# Nanobody variants against a gammaproteobacterial response regulator

The target was a response regulator from Gammaproteobacteria, possibly a single domain of it.

Target sequence: MATLLLADDDAIVRYALALLLRSNGYHVLEAPSNDAALALVKENPDAIITDVNMPGMTALEILEELKKTNPDIGIIALSGGAMHQRPGLAESFAETGAANRVLQKPIRNEVLLQEVEAVLSGD

Starting nanobody (VHH), numbered sequentially along the chain: QVQLVETGGGLVQPGGSLRLSCTASGFTFSDYDMTWYRQAPGKQRELVAVILGDGSSANYTDSVRGRFTISRDNTKNMVYLQMNSLKPEDTAVYYCNVLDGPSWGQGTQVTVSS

Nothing was measured in the lab, and structures and outcomes alike are computed predictions.

## L52F+G101D

Binder L52 in CDR2 rested against target L19, while G101 in CDR3 grazed target P106. The double mutant looked like a large step backward in predicted binding. It could not be placed reliably on the target, so no contacts were available to show whether the bigger ring or the added charge was responsible.

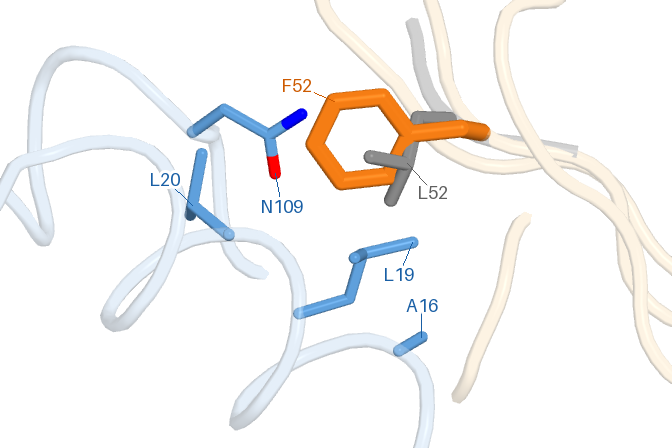
L52F beside target A16, L19, L20 and N109, with the old side chain in gray, the new one in orange and target residues in blue. These views use one predicted model apiece and draw its polar contacts as dashes; only those that persist from model to model count as bonds in the text.

## D33T

Binder D33 in CDR1 hydrogen-bonded to target N109. With D33T, the modelled hold on the target tightened, and the variant became the incumbent, the best design so far. T33 only brushed target A16 and N109. A small, neutral side chain may be easier than a carboxylate to shield from water beside an alanine.

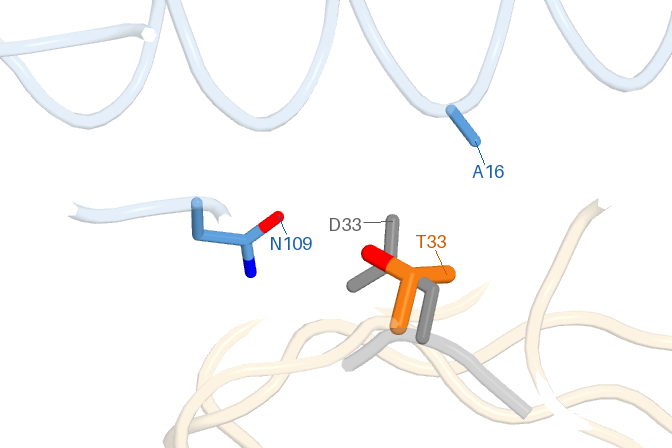
D33T with target A16 and N109.

## T33D+S57Y

Binder T33 lightly touched target A16 and N109, and S57 in CDR2 lightly touched target L19 and S23. With both replacements installed, the nanobody was predicted to be a far inferior binder. No dependable complex emerged. Restoring aspartate undid the earlier gain, but the starting design had docked with D33, so the tyrosine probably contributed too.

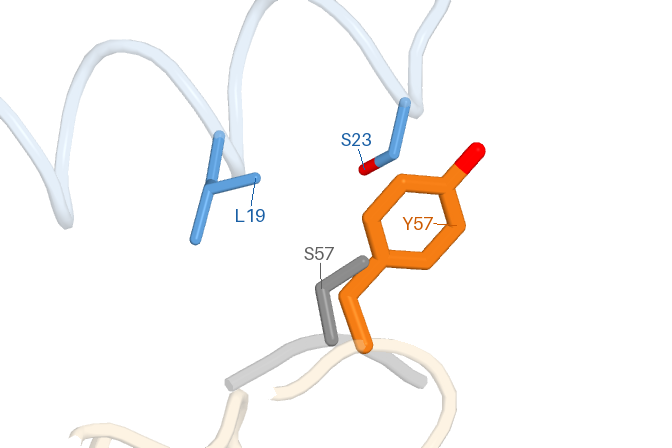
S57Y with target L19 and S23.

## L52M

Binder L52 lay against target L19 and L20. The predicted outcome for L52M was a loss of affinity. Methionine reached the same leucines, and binder D100 lost touch with target P106. The compact, branched leucine may fit this patch better than a flexible chain, although the contacts do not settle the matter.

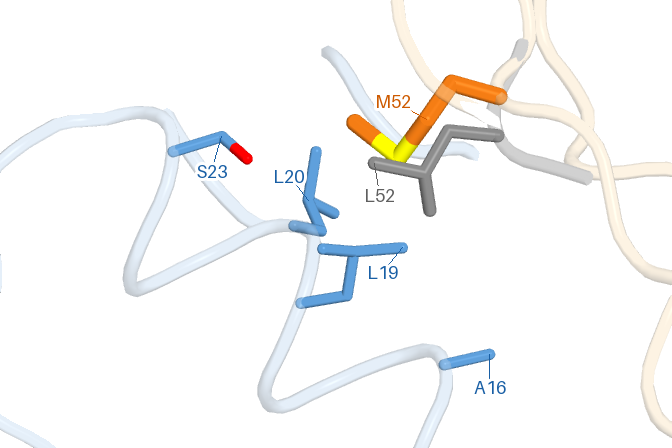
L52M with target A16, L19, L20 and S23.

## S57F

Binder S57 sat just within reach of target L19 and S23. S57F was judged probably a worse binder in the prediction. The ring settled against target Y15 and L19, while binder D100 again left target P106. The added hydrophobic contact did not pay, perhaps because a rigid ring here shifts how the nanobody sits.

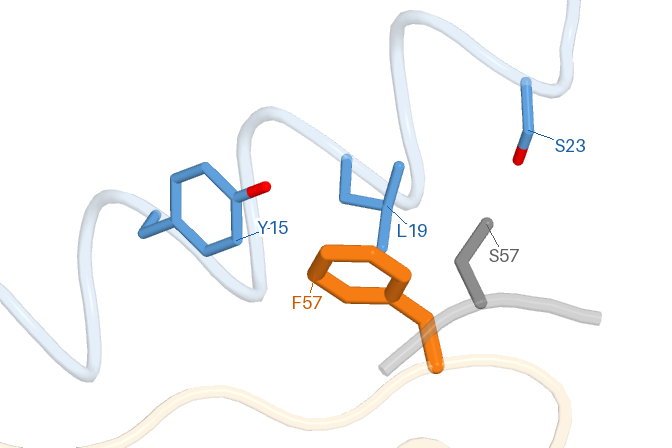
S57F with target Y15, L19 and S23.

## D31R

Binder D31 in CDR1 formed a salt bridge with target R108 and a main-chain hydrogen bond with target N109, though it also lay near the like-charged target E110. The binder bearing D31R was expected to stick far worse than the incumbent. It had no reliable docked position. Reversing the charge plausibly turned attraction to R108 into repulsion, outweighing any benefit near E110.

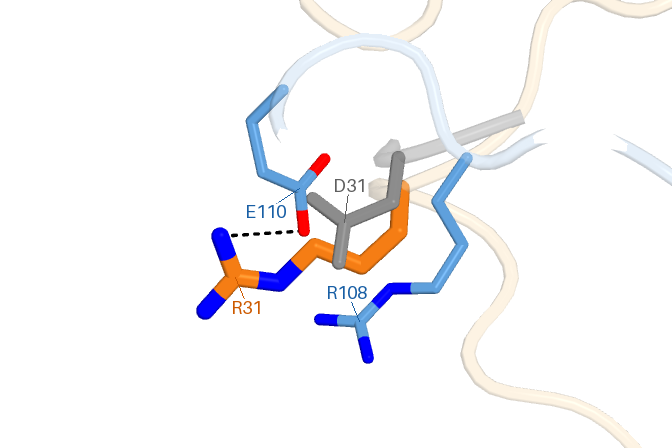
D31R with target R108 and E110.

## D31L

This replacement removed the charge of binder D31, the partner of target R108. The mutant looked like a step backward in modelled affinity. L31 kept the main-chain bond to target N109 but could form no salt bridge. Elsewhere, binder V50 gained contact with target Y15 and binder D100 lost target P106. A hydrophobic side chain probably suits this charged patch poorly, though better than arginine does.

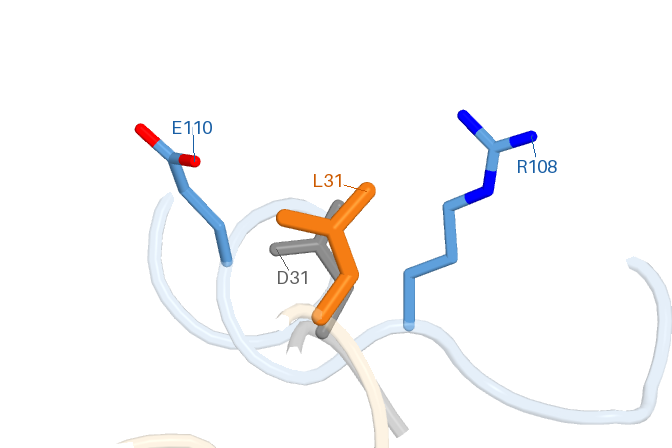
D31L with target R108 and E110.

## T33I+D100W

Binder T33 skimmed target A16 and N109. D100 in CDR3 contacted target V13 and P106 and formed a salt bridge with target K105. With T33I+D100W, the predicted hold was essentially unchanged, and the incumbent stayed. I33 leaned on target A16, while W100 spread across target V13, L17, L78, K105, P106 and I107. New hydrophobic burial may have offset the lost salt bridge, but the two replacements could not be separated.

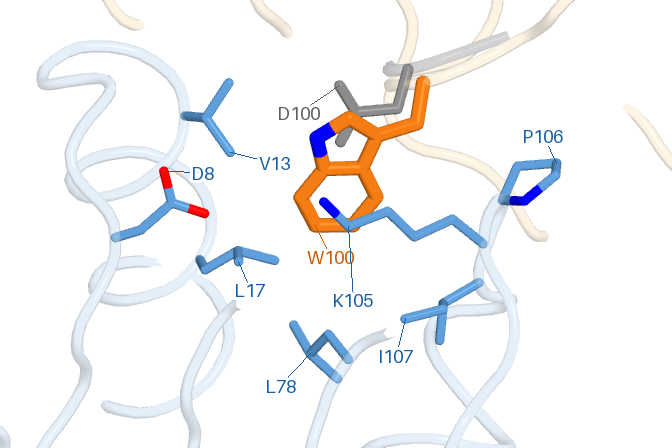
D100W with target D8, V13, L17, L78, K105, P106 and I107.

## D100S+G101R

Binder D100 paired with target K105 and touched V13 and P106, and binder G101 scarcely reached that proline. With these replacements, the nanobody came out as an inferior binder in the model. S100 stayed against target K105 and P106 but lost V13 and the salt bridge, and R101 found no stable partner. A more positive loop is probably unwelcome near K105, and serine offered little surface in compensation.

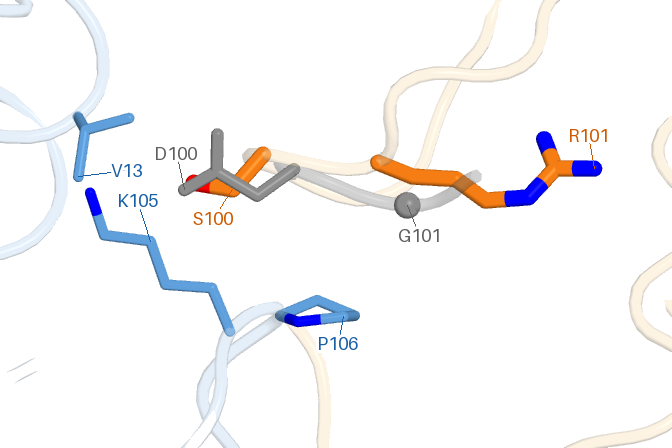
D100S+G101R with target V13, K105 and P106.

## Y32L

Binder Y32 in CDR1 lay along target P106, I107 and R108. The prediction for Y32L was a gain of affinity, making it the new incumbent. L32 kept only target R108. Its neighbour D31 drew against target N109 and E110 and hydrogen-bonded to the E110 backbone, while giving up its salt bridge to R108. The smaller side chain may have let CDR1 settle closer. Binder D100 lost target P106 here too, so that loss alone is a poor explanation for the earlier setbacks.

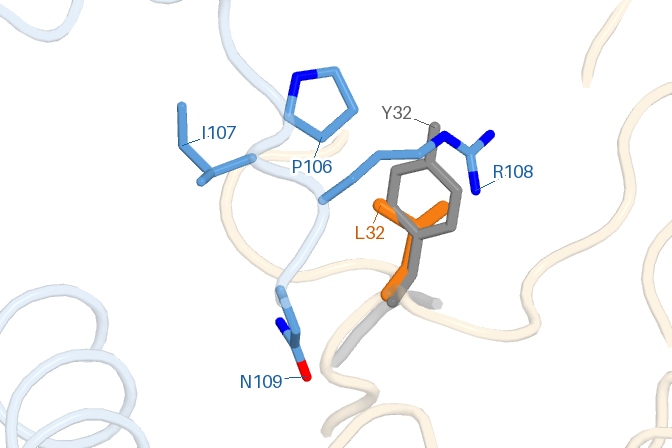
Y32L with target P106, I107, R108 and N109.

## S57K

Binder S57 made only glancing contact with target L19 and S23. S57K registered as probably neutral for predicted binding and was not kept. K57 rested on target L19. Unlike a rigid ring, lysine can lay its flexible stem on a leucine and leave its charge in water, which may explain the tolerance.

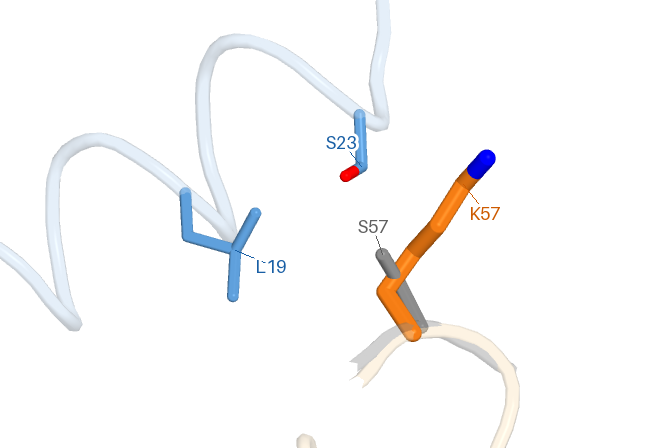
S57K with target L19 and S23.

## L32I

Binder L32 sat against target R108. The binder bearing L32I was predicted to stick worse than the incumbent. I32 still met R108, but binder V98 lost target P106. Around CDR2, binder S57 bonded to target S23, N59 touched target L19, and the Y60 backbone bonded to target Y15. Branching nearer the backbone may have tilted the nanobody toward the target helix at the expense of the P106 loop.

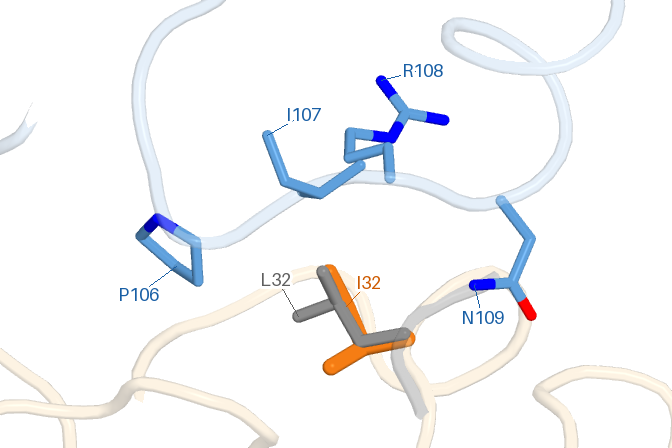
L32I with target P106, I107, R108 and N109.

## D31S+L32Y+D100F

Binder D31 engaged target R108, N109 and E110, L32 touched target R108, and D100 contacted target V13 and formed a salt bridge with K105. The triple mutant looked like a large step backward in computed affinity. S31 kept R108 and the main-chain bond to N109, and hydrogen-bonded to E110. Y32 regained target P106 and I107, and F100 covered target V13, L17, K105 and P106. However, the salt bridge disappeared, binder G53 lost its backbone bond to N109, and binder V98 left P106. Reversing Y32L probably cost something, but the blame could not be divided.

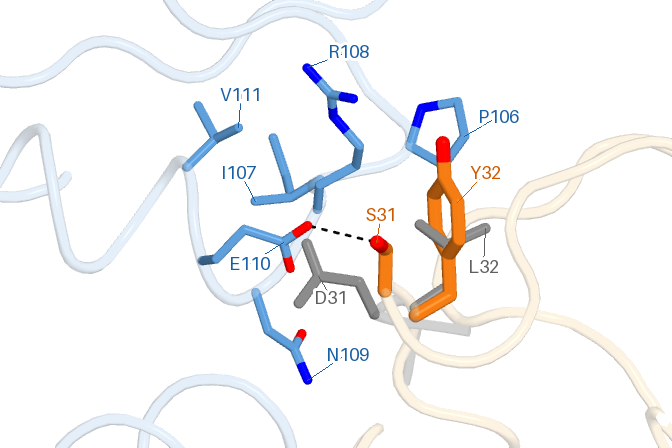
D31S+L32Y with target P106, I107, R108, N109, E110 and V111.

## V50W

Binder V50 in CDR2 abutted target Y15. With V50W, the modelled hold loosened greatly. Tryptophan touched target Y15 and L19, but binder N59 lost both its hydrogen bond and its close contact with Y15. The indole was probably too bulky for this spot and disrupted its neighbour's fit.

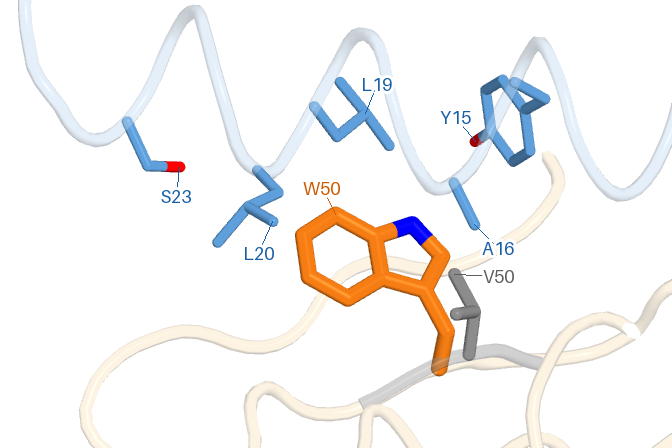
V50W with target Y15, A16, L19, L20 and S23.

## A58T+N59R+G101E

In CDR2, binder A58 grazed target L19, and N59 lay against target Y15 and hydrogen-bonded to it. Binder G101 had no lasting contact. With all three installed, the nanobody was expected to be a far inferior binder. R59 still touched Y15 but without the hydrogen bond, and neither T58 nor E101 held a partner. That bond had also vanished with V50W, making its loss a plausible but unproven cause.

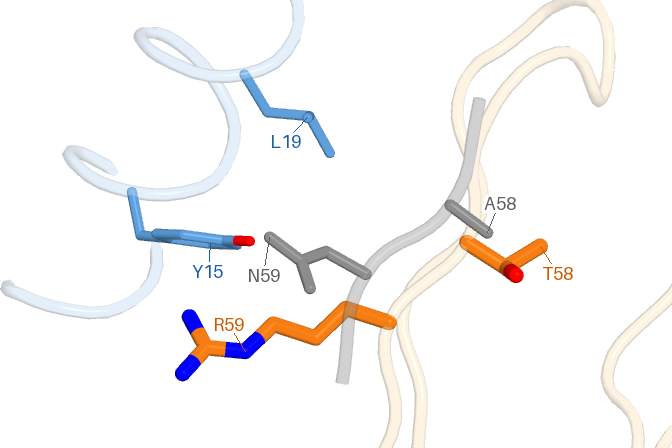
A58T+N59R with target Y15 and L19.

## S57K+L99G+G101E

Binder S57 brushed target L19 and S23, L99 in CDR3 nestled among target I12, V13, A16 and L17, and G101 made no persistent contact. The predicted outcome was a gain of affinity, and all three replacements were carried forward.

K57 grazed target S23, G99 kept only faint contact with I12, V13 and A16, and E101 lay against target K105 and P106. In CDR1, binder F27 reached P106, and T28 and D31 gained backbone hydrogen bonds with target R108 and N109, respectively. Binder V98 left P106, while D100 moved away from V13 and the like-charged target D10. Since S57K alone had been neutral, the CDR3 pair was the likelier source. Glycine may have let the loop resettle with glutamate beside the lysine.

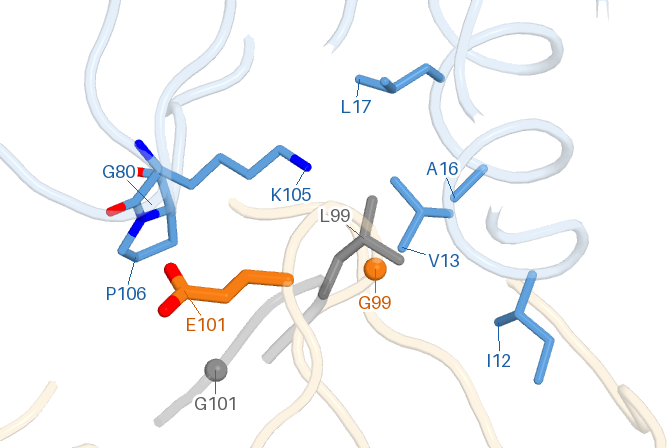
L99G+G101E with target I12, V13, A16, L17, G80, K105 and P106.

## F29L+M34V

Both binder residues lay in CDR1, where F29 only just reached target R108 and M34 had no regular target contact. The variant was predicted to be probably a better binder and became the incumbent.

L29 and V34 engaged the target no more than their predecessors had. Binder V98 and framework W104 gained target P106 as F27 and D100 lost it. D100 also lost a bond to the target I107 backbone, and E101 approached the like-charged target D10. Positions 29 and 34 usually face a nanobody's core, so the smaller side chains may have acted indirectly by reshaping the loop's support.

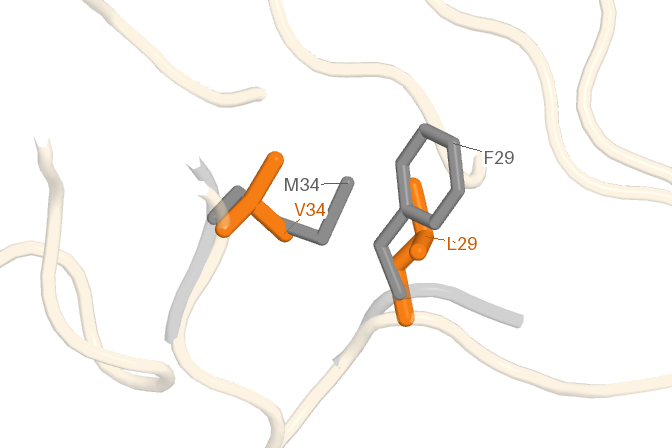
F29L+M34V, with no target residue near enough to be drawn.

## T33V+L52Y

Binder T33 now rested on target A16 and hydrogen-bonded to target N109, while L52 met target L19 and L20. The binder bearing T33V+L52Y was modelled as sticking far worse than the incumbent. It docked differently, and neither new residue kept a consistent contact. Valine lacks the bonding hydroxyl, and tyrosine may be too large for the leucine patch, so either could have dislodged it.

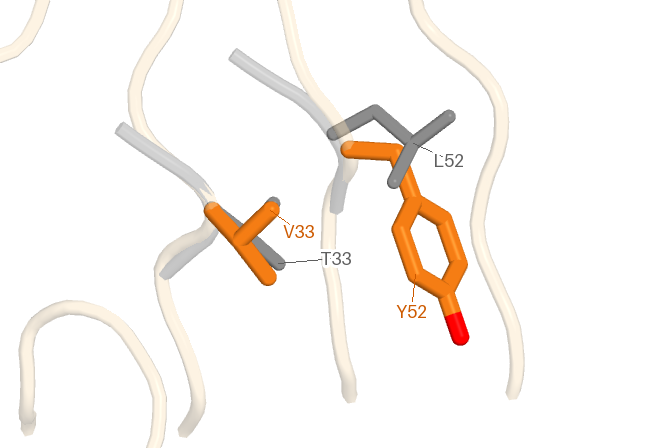
T33V+L52Y, with the old binder laid onto the new pose and no target residue near enough to be drawn.

## T35Y+G99D

Binder T35 in CDR1 touched target I12, and G99 skimmed target V13 and K105. The mutant looked like a large step backward in predicted affinity and was not kept. Y35 contacted target I12 and A16, and D99 pressed on V13 and K105 without forming a salt bridge. Binder K57 and N59 gained contact with target S23 and Y15, respectively. However, binder D31 lost a backbone bond to target N109, T33 left A16, and framework R45 lost its salt bridge with target D10. Added bulk, or a charge beside V13, may have pried the surfaces apart.

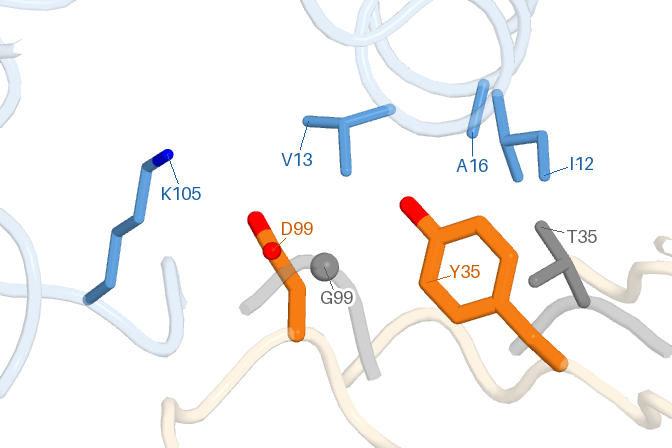
T35Y+G99D with target I12, V13, A16 and K105.

## The final design

The best design carried F29L, Y32L, D33T, M34V, S57K, L99G and G101E. It was predicted to bind far better than the starting nanobody, with a confidently modelled interface.

Final sequence: QVQLVETGGGLVQPGGSLRLSCTASGFTLSDLTVTWYRQAPGKQRELVAVILGDGSKANYTDSVRGRFTISRDNTKNMVYLQMNSLKPEDTAVYYCNVGDEPSWGQGTQVTVSS

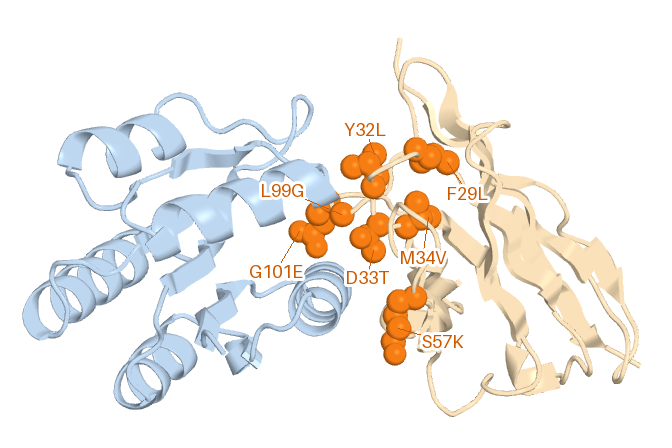
The whole final complex, with the target in pale blue, the binder in pale orange and side chains that differ from the start as orange spheres.

## What this target wants from a binder

The predictions favored a close fit of modest side chains across two surfaces. On the target helix bearing I12, Y15, A16, L19 and L20, binder T35 and framework Y37 and L47 covered I12, and a small V50 left room for N59 to hydrogen-bond to Y15. Leucine was preferred at binder position 52, and serine or lysine at 57.

Along target P106 to E110, the predictions favored aspartate at binder position 31, leucine at 32 and threonine at 33. Backbone hydrogen bonds from binder T28, S30, D31 and G53 anchored target R108 and N109, while V98 and W104 flanked P106. Nearby, the favored CDR3 was flexible and acidic, with G99, E101 and a D100 that touched target K105 and bonded to the target G81 backbone. Binder R45 paired with target D10. The support for G99 and E101, and for the smaller L29 and V34, came only from combined replacements.

The predictions argued against arginine or leucine at binder position 31, isoleucine at 32, and large rings at 50 or 57. Rings at 35 or 52 and arginine at 59 or 101 were also suspect, though tested only in combinations. Extra bulk often added local contacts without improving predicted binding, and the hydrogen bonds to target N109 and Y15 appeared more worth preserving.